# Minibinder substitutions against a CopG family regulator

The target is a CopG family transcriptional regulator from Nitrososphaerota.

Target sequence: MSEEQKRKTETMSFRLDSHVLDKIRAESESEGVSLNVLANKIFSRYVDWDMFEPKVGMIPVAKPIVSALFQKLSEQETIELAKQIGQSIVSDISTFMKGSMDIDSFVSWFVTRMKISDFDMNHTINDSKHTYIIKHDLGYNWSLYHKTVLELIFNNVLEKKIDFQIKEMMMEISFEK

Starting minibinder sequence: SRERERRFAIEVLRLFEKMSFYQFFIMELMAEGGNPEALDRLERRFKRAQRELRSAIRRFLRERRDDDS

Co-folded model of the target and the binder:
Amino acid sequence: MSEEQKRKTETMSFRLDSHVLDKIRAESESEGVSLNVLANKIFSRYVDWDMFEPKVGMIPVAKPIVSALFQKLSEQETIELAKQIGQSIVSDISTFMKGSMDIDSFVSWFVTRMKISDFDMNHTINDSKHTYIIKHDLGYNWSLYHKTVLELIFNNVLEKKIDFQIKEMMMEISFEK
Amino acid sequence: SRERERRFAIEVLRLFEKMSFYQFFIMELMAEGGNPEALDRLERRFKRAQRELRSAIRRFLRERRDDDS
């Protein structure tokens, strides 16, 4: 999303159950943001994600299950799986998304997926270099899988260089926008 | 049984990750004003992956039960 575009806002009012409002106010104080900022975050997540989730039938998968599945694979098997999936996704993007997927859209989806999954994620920007650090407890193969898939998508669809540092409990992703 | 567990993990991860990407494609196309034919094709591919995942789970449970004494 371009930050050069001026954001238009409108005002609307809601009547909420008092216990719901009490919890929302407490959350805004805990996060150190205004009610307006929190409300925009909630509604944005709804229109960007939650309203589509029931249509496709996705449900959250417990992180320990994902960790257990990756633990059954060697690093080489993880790379082979990631390449198979990544190549299939590159082909599907060409088939379904011609000209409609860019780095901003893909990164926004990936970031949203991590946030909804409650991963500890940090984002910094230095000049035009974006760095994301994702801390997790899912094991090295989880990091290796994502490195391999993201590398294929960035190289073959987005035509952008992406750099990684991966560990058992951390994945660092860097790229220029 | 170790090979069976490895095959199951690969299949489940493959299908789950494909479903996640199909969700992304659907969301992106809908945000762009929609493309009914592409959306319909993506929905069918998503549902096929769901059926394959269900089949993989049933197969794994049946094979595991056969190994129990």

All structures and outcomes here are computational predictions, untested by experiment.

## 1. A9->M/E32->N

With the starting design as the baseline, what does A9->M/E32->N in the binder's first helix do?

Predicted binding is essentially unchanged, so neither substitution is kept. M9 meets the same target residues as alanine, L69 and K72, while N32 loses the glutamate's contact with target S100. The binder also shifts, gaining a hydrogen bond to target Q84 and losing a salt bridge to K72, changes that may offset each other.

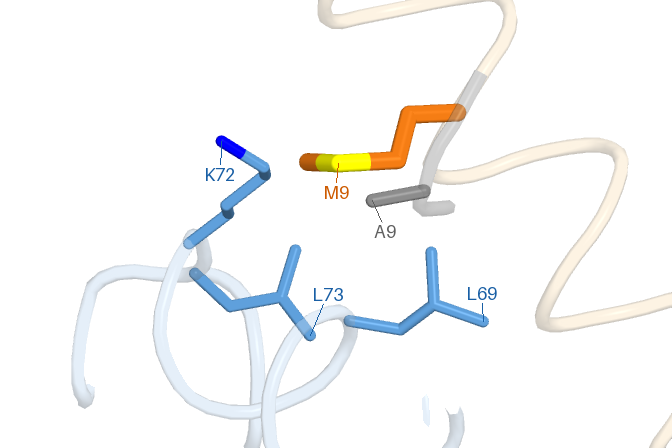
A9->M beside target L69, K72 and L73, with the old side chain gray, the new one orange and target residues blue. Here and below, any dashes link polar atoms that lie close in one sampled model; the text follows the consensus of the predictions, so the two can differ.

## 2. S20->T

How does S20->T, midway along helix 1, compare with the baseline?

The variant is predicted to bind about equally well and is set aside. Serine only grazes target M58, W109 and R113. Threonine's extra methyl group brings closer contact with W109 and R113, without evident benefit.

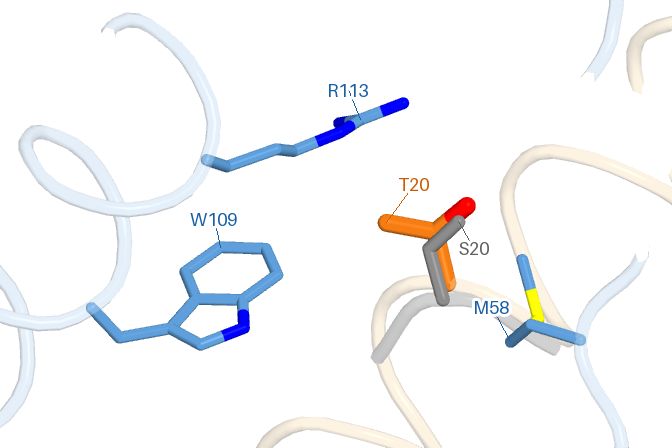
S20->T with target M58, W109 and R113.

## 3. E17->K/F25->N

What follows from E17->K/F25->N in helix 1?

The variant is predicted to bind much more weakly and is dropped. K17 still lies against target I85 and Y145, but loses the glutamate's hydrogen bond to Y145 and salt bridge to R113, whose positive charge may now repel it. Small, polar N25 gives up most of the phenylalanine's packing against target I89, D92, I93 and M97. Either substitution could be responsible.

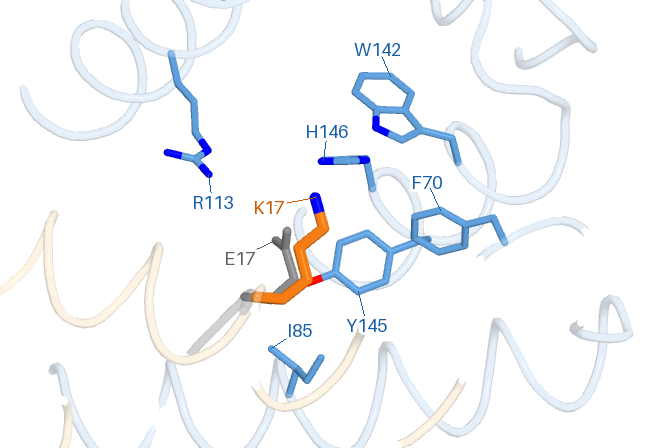
E17->K among target residues including I85, R113 and Y145.

## 4. R14->L

What is the effect of R14->L in helix 1?

No real change in affinity is expected, and the baseline stays. Arginine contacts target I85, whereas leucine also reaches L81 and Q84. A hydrophobic side chain suits this largely nonpolar patch, but the broader contact is not enough to improve the prediction.

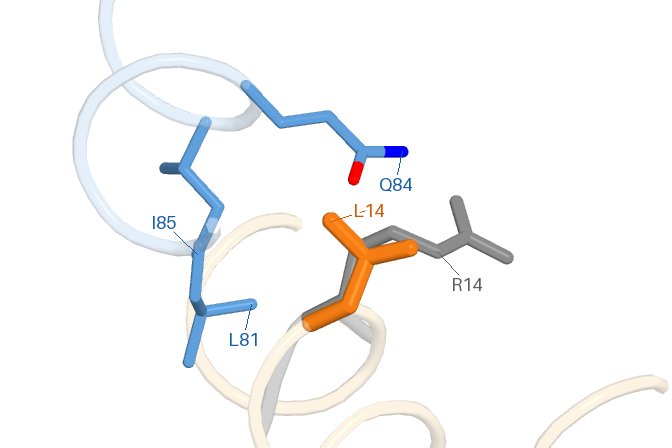
R14->L with target L81, Q84 and I85.

## 5. R6->K/L42->D

How does R6->K/L42->D, with a substitution in each helix, fare?

The pair is predicted to weaken binding and is discarded. K6 preserves the arginine's salt bridge to target E77. In helix 2, D42 hardly reaches target F96, which leucine rests against, making this substitution the likelier cause.

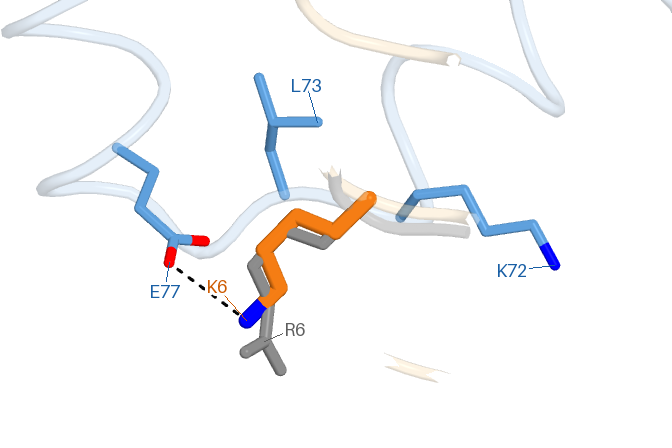
R6->K with target K72, L73 and E77.

## 6. L42->D

What does L42->D do alone?

Predicted binding is sharply reduced, so the baseline remains. Contact with target F96 again nearly vanishes, and a carboxylate is probably a poor neighbor for that nonpolar ring. This substitution is sufficient to do harm, although the contacts do not explain why the loss is milder alongside R6->K.

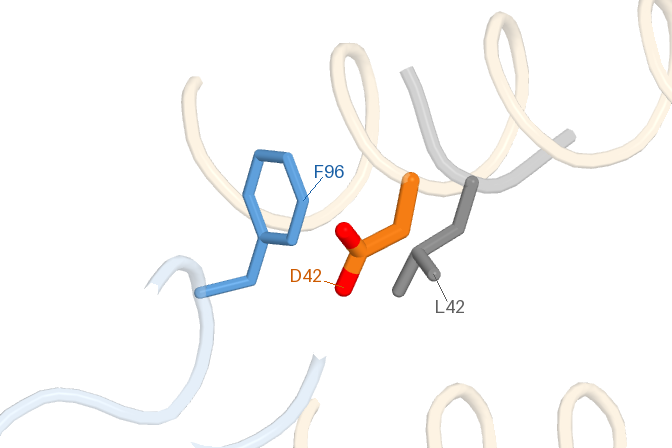
L42->D beside target F96.

## 7. S20->F

How does helix 1 respond to S20->F?

Predicted binding stays about level, and serine is retained. Where serine makes only glancing contact, the ring lies against target W49, M58, W109 and R113. However, binder Q23 and I26 lose contact with target V56, and binder E17 with I85. The site appears to tolerate side chains of very different sizes without rewarding bulk.

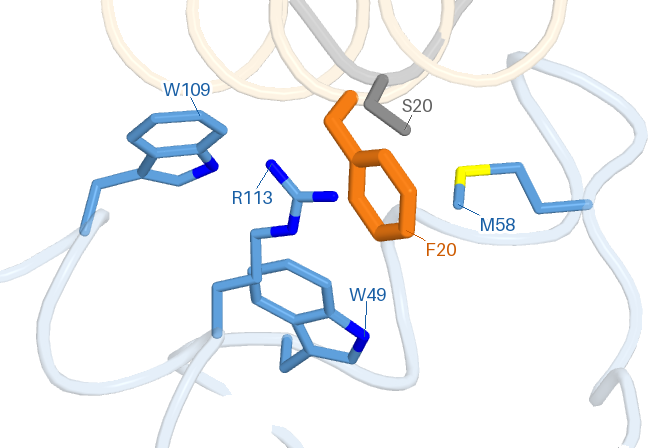
S20->F with target W49, M58, W109 and R113.

## 8. M19->Y/Y22->R

What happens with M19->Y/Y22->R in helix 1?

The variant is predicted to bind far worse and is not kept. Y19 loses most of the methionine's packing against target M58. R22 trades the tyrosine's faint contact with target D92 for contact with V56 and hydrogen bonds to the backbone of K55 and V56. Meanwhile, binder M27 and L29 lose target W49 and M97, respectively. The new bonds may not repay the lost packing, but neither substitution is tested alone.

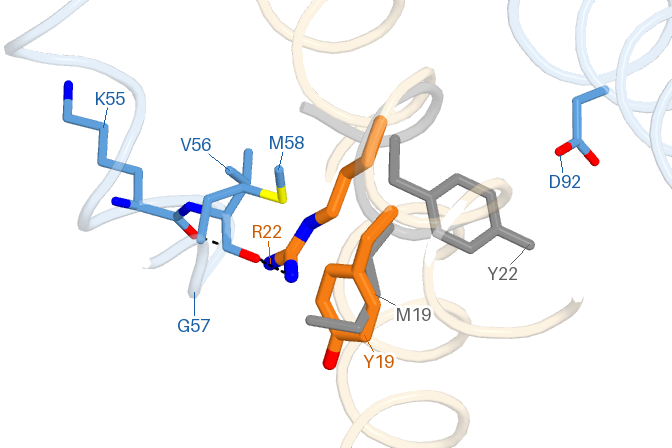
M19->Y/Y22->R near target K55, V56, M58 and D92.

## 9. F21->Y

What comes of F21->Y in helix 1?

This variant is predicted to bind more tightly and becomes the baseline. Tyrosine keeps the phenylalanine's contacts with target I89, W109, V149 and I153 and adds F106. No hydrogen bond appears for its hydroxyl, so the gain plausibly comes from filling this hydrophobic pocket more completely.

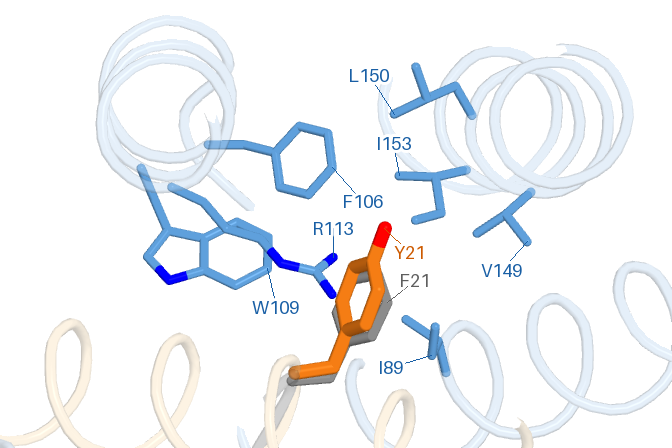
F21->Y amid target residues including I89, F106, W109, V149 and I153.

## 10. L13->F/Y22->N/Q23->L/L42->M

How does L13->F/Y22->N/Q23->L/L42->M, spanning both helices, compare with the new baseline?

It is expected to reduce affinity greatly and is dropped. F13 adds target I85 and Y145 to the leucine's L69, F70 and L81, and L23 adds F52 to the glutamine's W49 and V56. N22 and M42 largely repeat their predecessors' contacts. Yet binder E5 loses its salt bridge to target K72, and binder A9 and V12 lose K72 and L69, respectively. Bulkier F13 may lift this end of the helix away, though its role is not isolated.

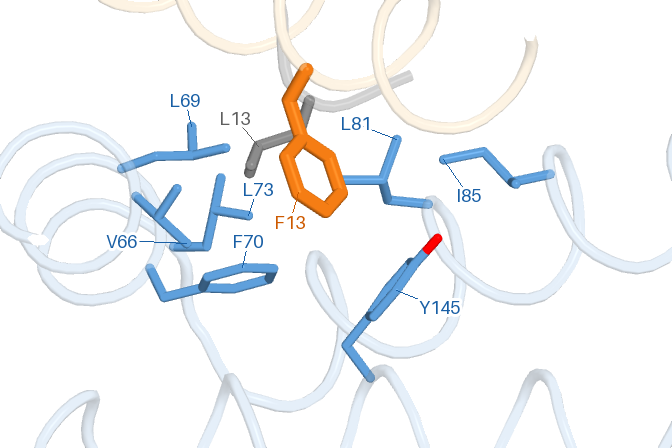
L13->F among target residues including L69, F70, L81, I85 and Y145.

## 11. E17->T/Q23->H/L42->A/F46->L

What does E17->T/Q23->H/L42->A/F46->L, also spanning both helices, do?

Predicted binding is improved, and all four substitutions enter the baseline. T17 gives up the salt bridge to target R113 but keeps I85 and the hydrogen bond to Y145. H23 stays against target W49 and exchanges the glutamine's V56 contact for hydrogen bonds to E53 and W109, which suit a ring able to donate and accept. A42 still meets target F96, while L46 loses the phenylalanine's contacts with V56 and M58.

Elsewhere, binder Y22 gains a hydrogen bond to target D92. The new polar contacts may outweigh the losses, but the credit belongs to the set.

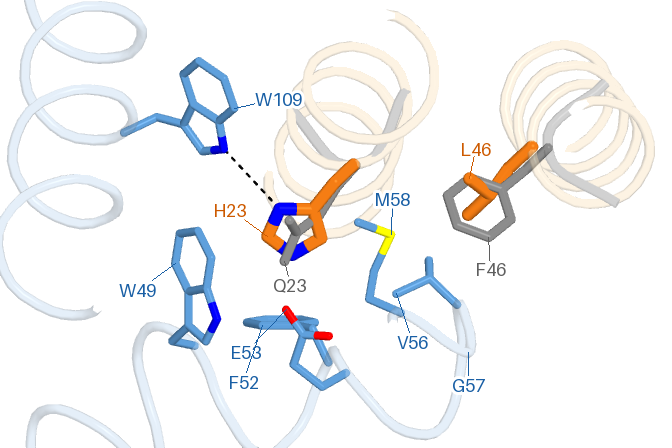
Q23->H/F46->L near target W49, E53, V56, M58 and W109.

## 12. R14->Y/R41->E

What is the result of R14->Y in helix 1 together with R41->E in helix 2?

The pair is expected to enhance affinity and is carried forward. Y14 extends the arginine's contact with target I85 to L81 and Q84, while E41 retains contact with target F96. Leucine at 14 reaches the same residues without a predicted gain, so the tyrosine's flat ring, the charge reversal at 41 or both may matter.

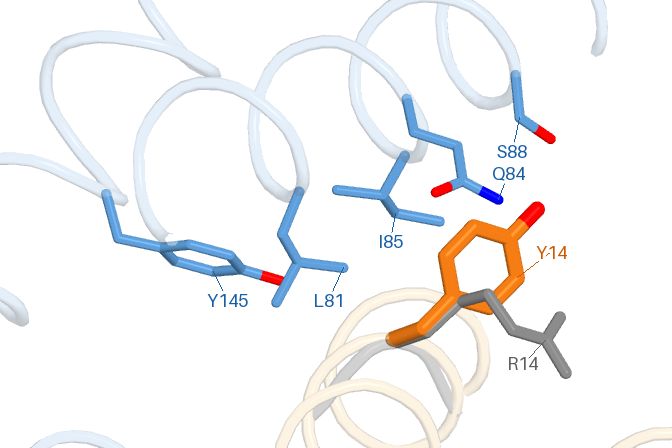
R14->Y near target L81, Q84, I85, S88 and Y145.

## 13. K18->E/F25->V/E28->K/A38->Q

How does K18->E/F25->V/E28->K/A38->Q, across both helices, fare?

The variant is predicted to bind worse, leaving the baseline in place. Binder positions 18 and 38 stay marginal to the interface. K28 keeps target M97 and adds a salt bridge to D102 and a hydrogen bond to S105. V25 retains target F96 but loses D92, I93 and M97. Shrinking that ring is a plausible cause, though not an isolated one.

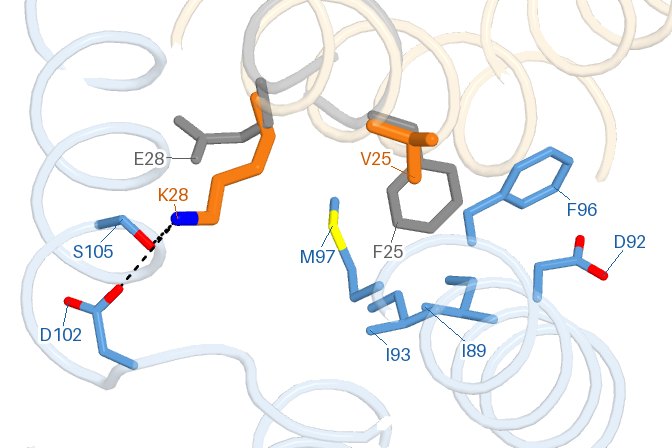
F25->V/E28->K near target D92, I93, F96, M97, D102 and S105.

## 14. E28->K/A42->E

What does E28->K in helix 1 do when paired with A42->E in helix 2?

The pair is predicted to weaken binding severely and is discarded. K28 again bonds with target D102 and S105, and also with the S100 backbone. E42, like alanine, contacts target F96, but binder Y21 loses target V149 and binder Y22 loses its hydrogen bond to D92. The earlier aspartate result casts suspicion on an acid at 42, although K28 may contribute too.

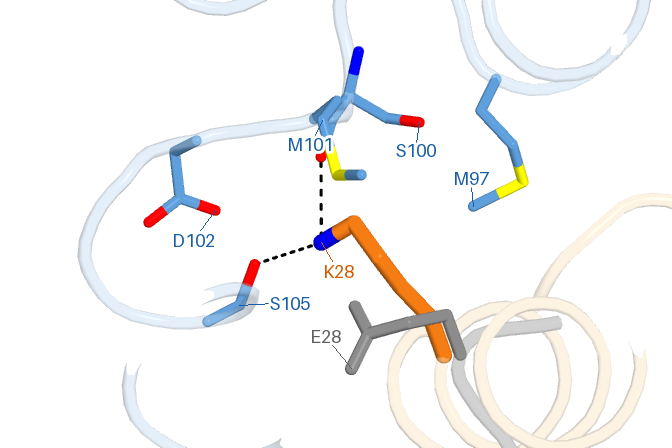
E28->K with target M97, S100, M101, D102 and S105.

## 15. Y21->H

What is the effect of Y21->H in helix 1?

Predicted binding is greatly reduced, so tyrosine stays. Histidine holds on to target I89 and W109 but no longer reaches F106, V149 or I153. Its smaller, more polar ring probably underfills the hydrophobic pocket, and a new salt bridge from binder K18 to target D92 fails to compensate.

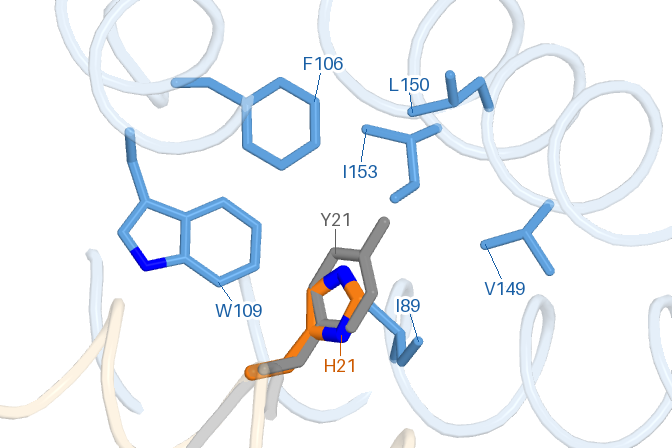
Y21->H amid target residues including I89, F106, W109, V149 and I153.

## 16. D68->A

What does D68->A, at the end of helix 2, do?

Predicted binding is much the same, and the substitution is not adopted. Neither side chain makes lasting contact with the target, which fits the lack of effect.

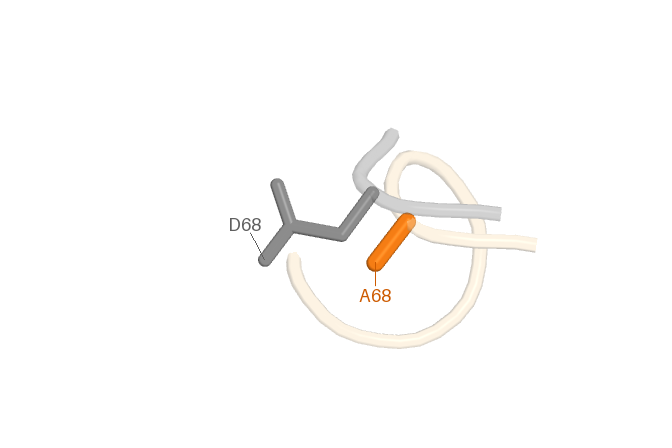
D68->A, with no target residue near enough to draw.

## What this target favors

The best design is variant 12, which carries R14->Y/E17->T/F21->Y/Q23->H/R41->E/L42->A/F46->L and is predicted to bind far better than the starting design.

Final sequence: SRERERRFAIEVLYLFTKMSYYHFFIMELMAEGGNPEALDEAERRLKRAQRELRSAIRRFLRERRDDDS

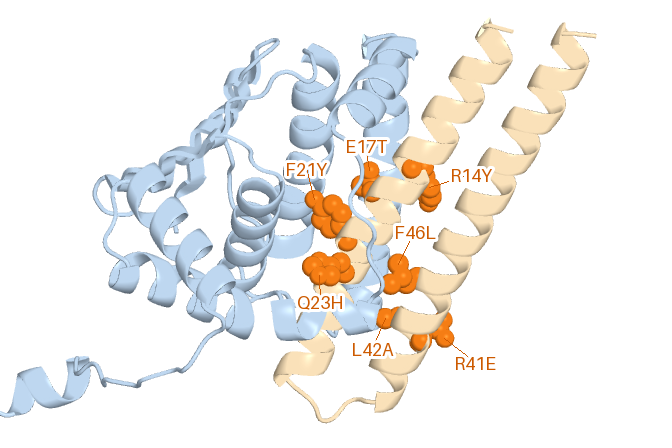
The final complex, with the target pale blue, the binder pale orange and side chains that differ from the start as orange spheres.

The predictions favor a first helix that lays hydrophobic side chains along the target. The clearest preference is a large aromatic at binder position 21, with tyrosine best among those tried for the pocket of target I89, F106, W109, V149 and I153. Binder L13, F24 and F25 supply further packing, and Y14 covers target L81, Q84 and I85.

With less certainty, since they arise in combinations, the predictions favor hydrogen bonds from binder T17 to target Y145, Y22 to D92, and H23 to E53 and W109. Binder E5, R6 and R45 keep salt bridges to target K72, E77 and D92, respectively. In helix 2, position 42 suits a nonpolar residue such as alanine against target F96, while position 20 in helix 1 is permissive.

The predictions argue against histidine at 21 and aspartate at 42 and, more tentatively, against glutamate at 42, a smaller residue at 25, lysine at 17 or 28, and extra bulk at 13. Added contacts are not in themselves expected to strengthen binding, especially when existing packing is lost.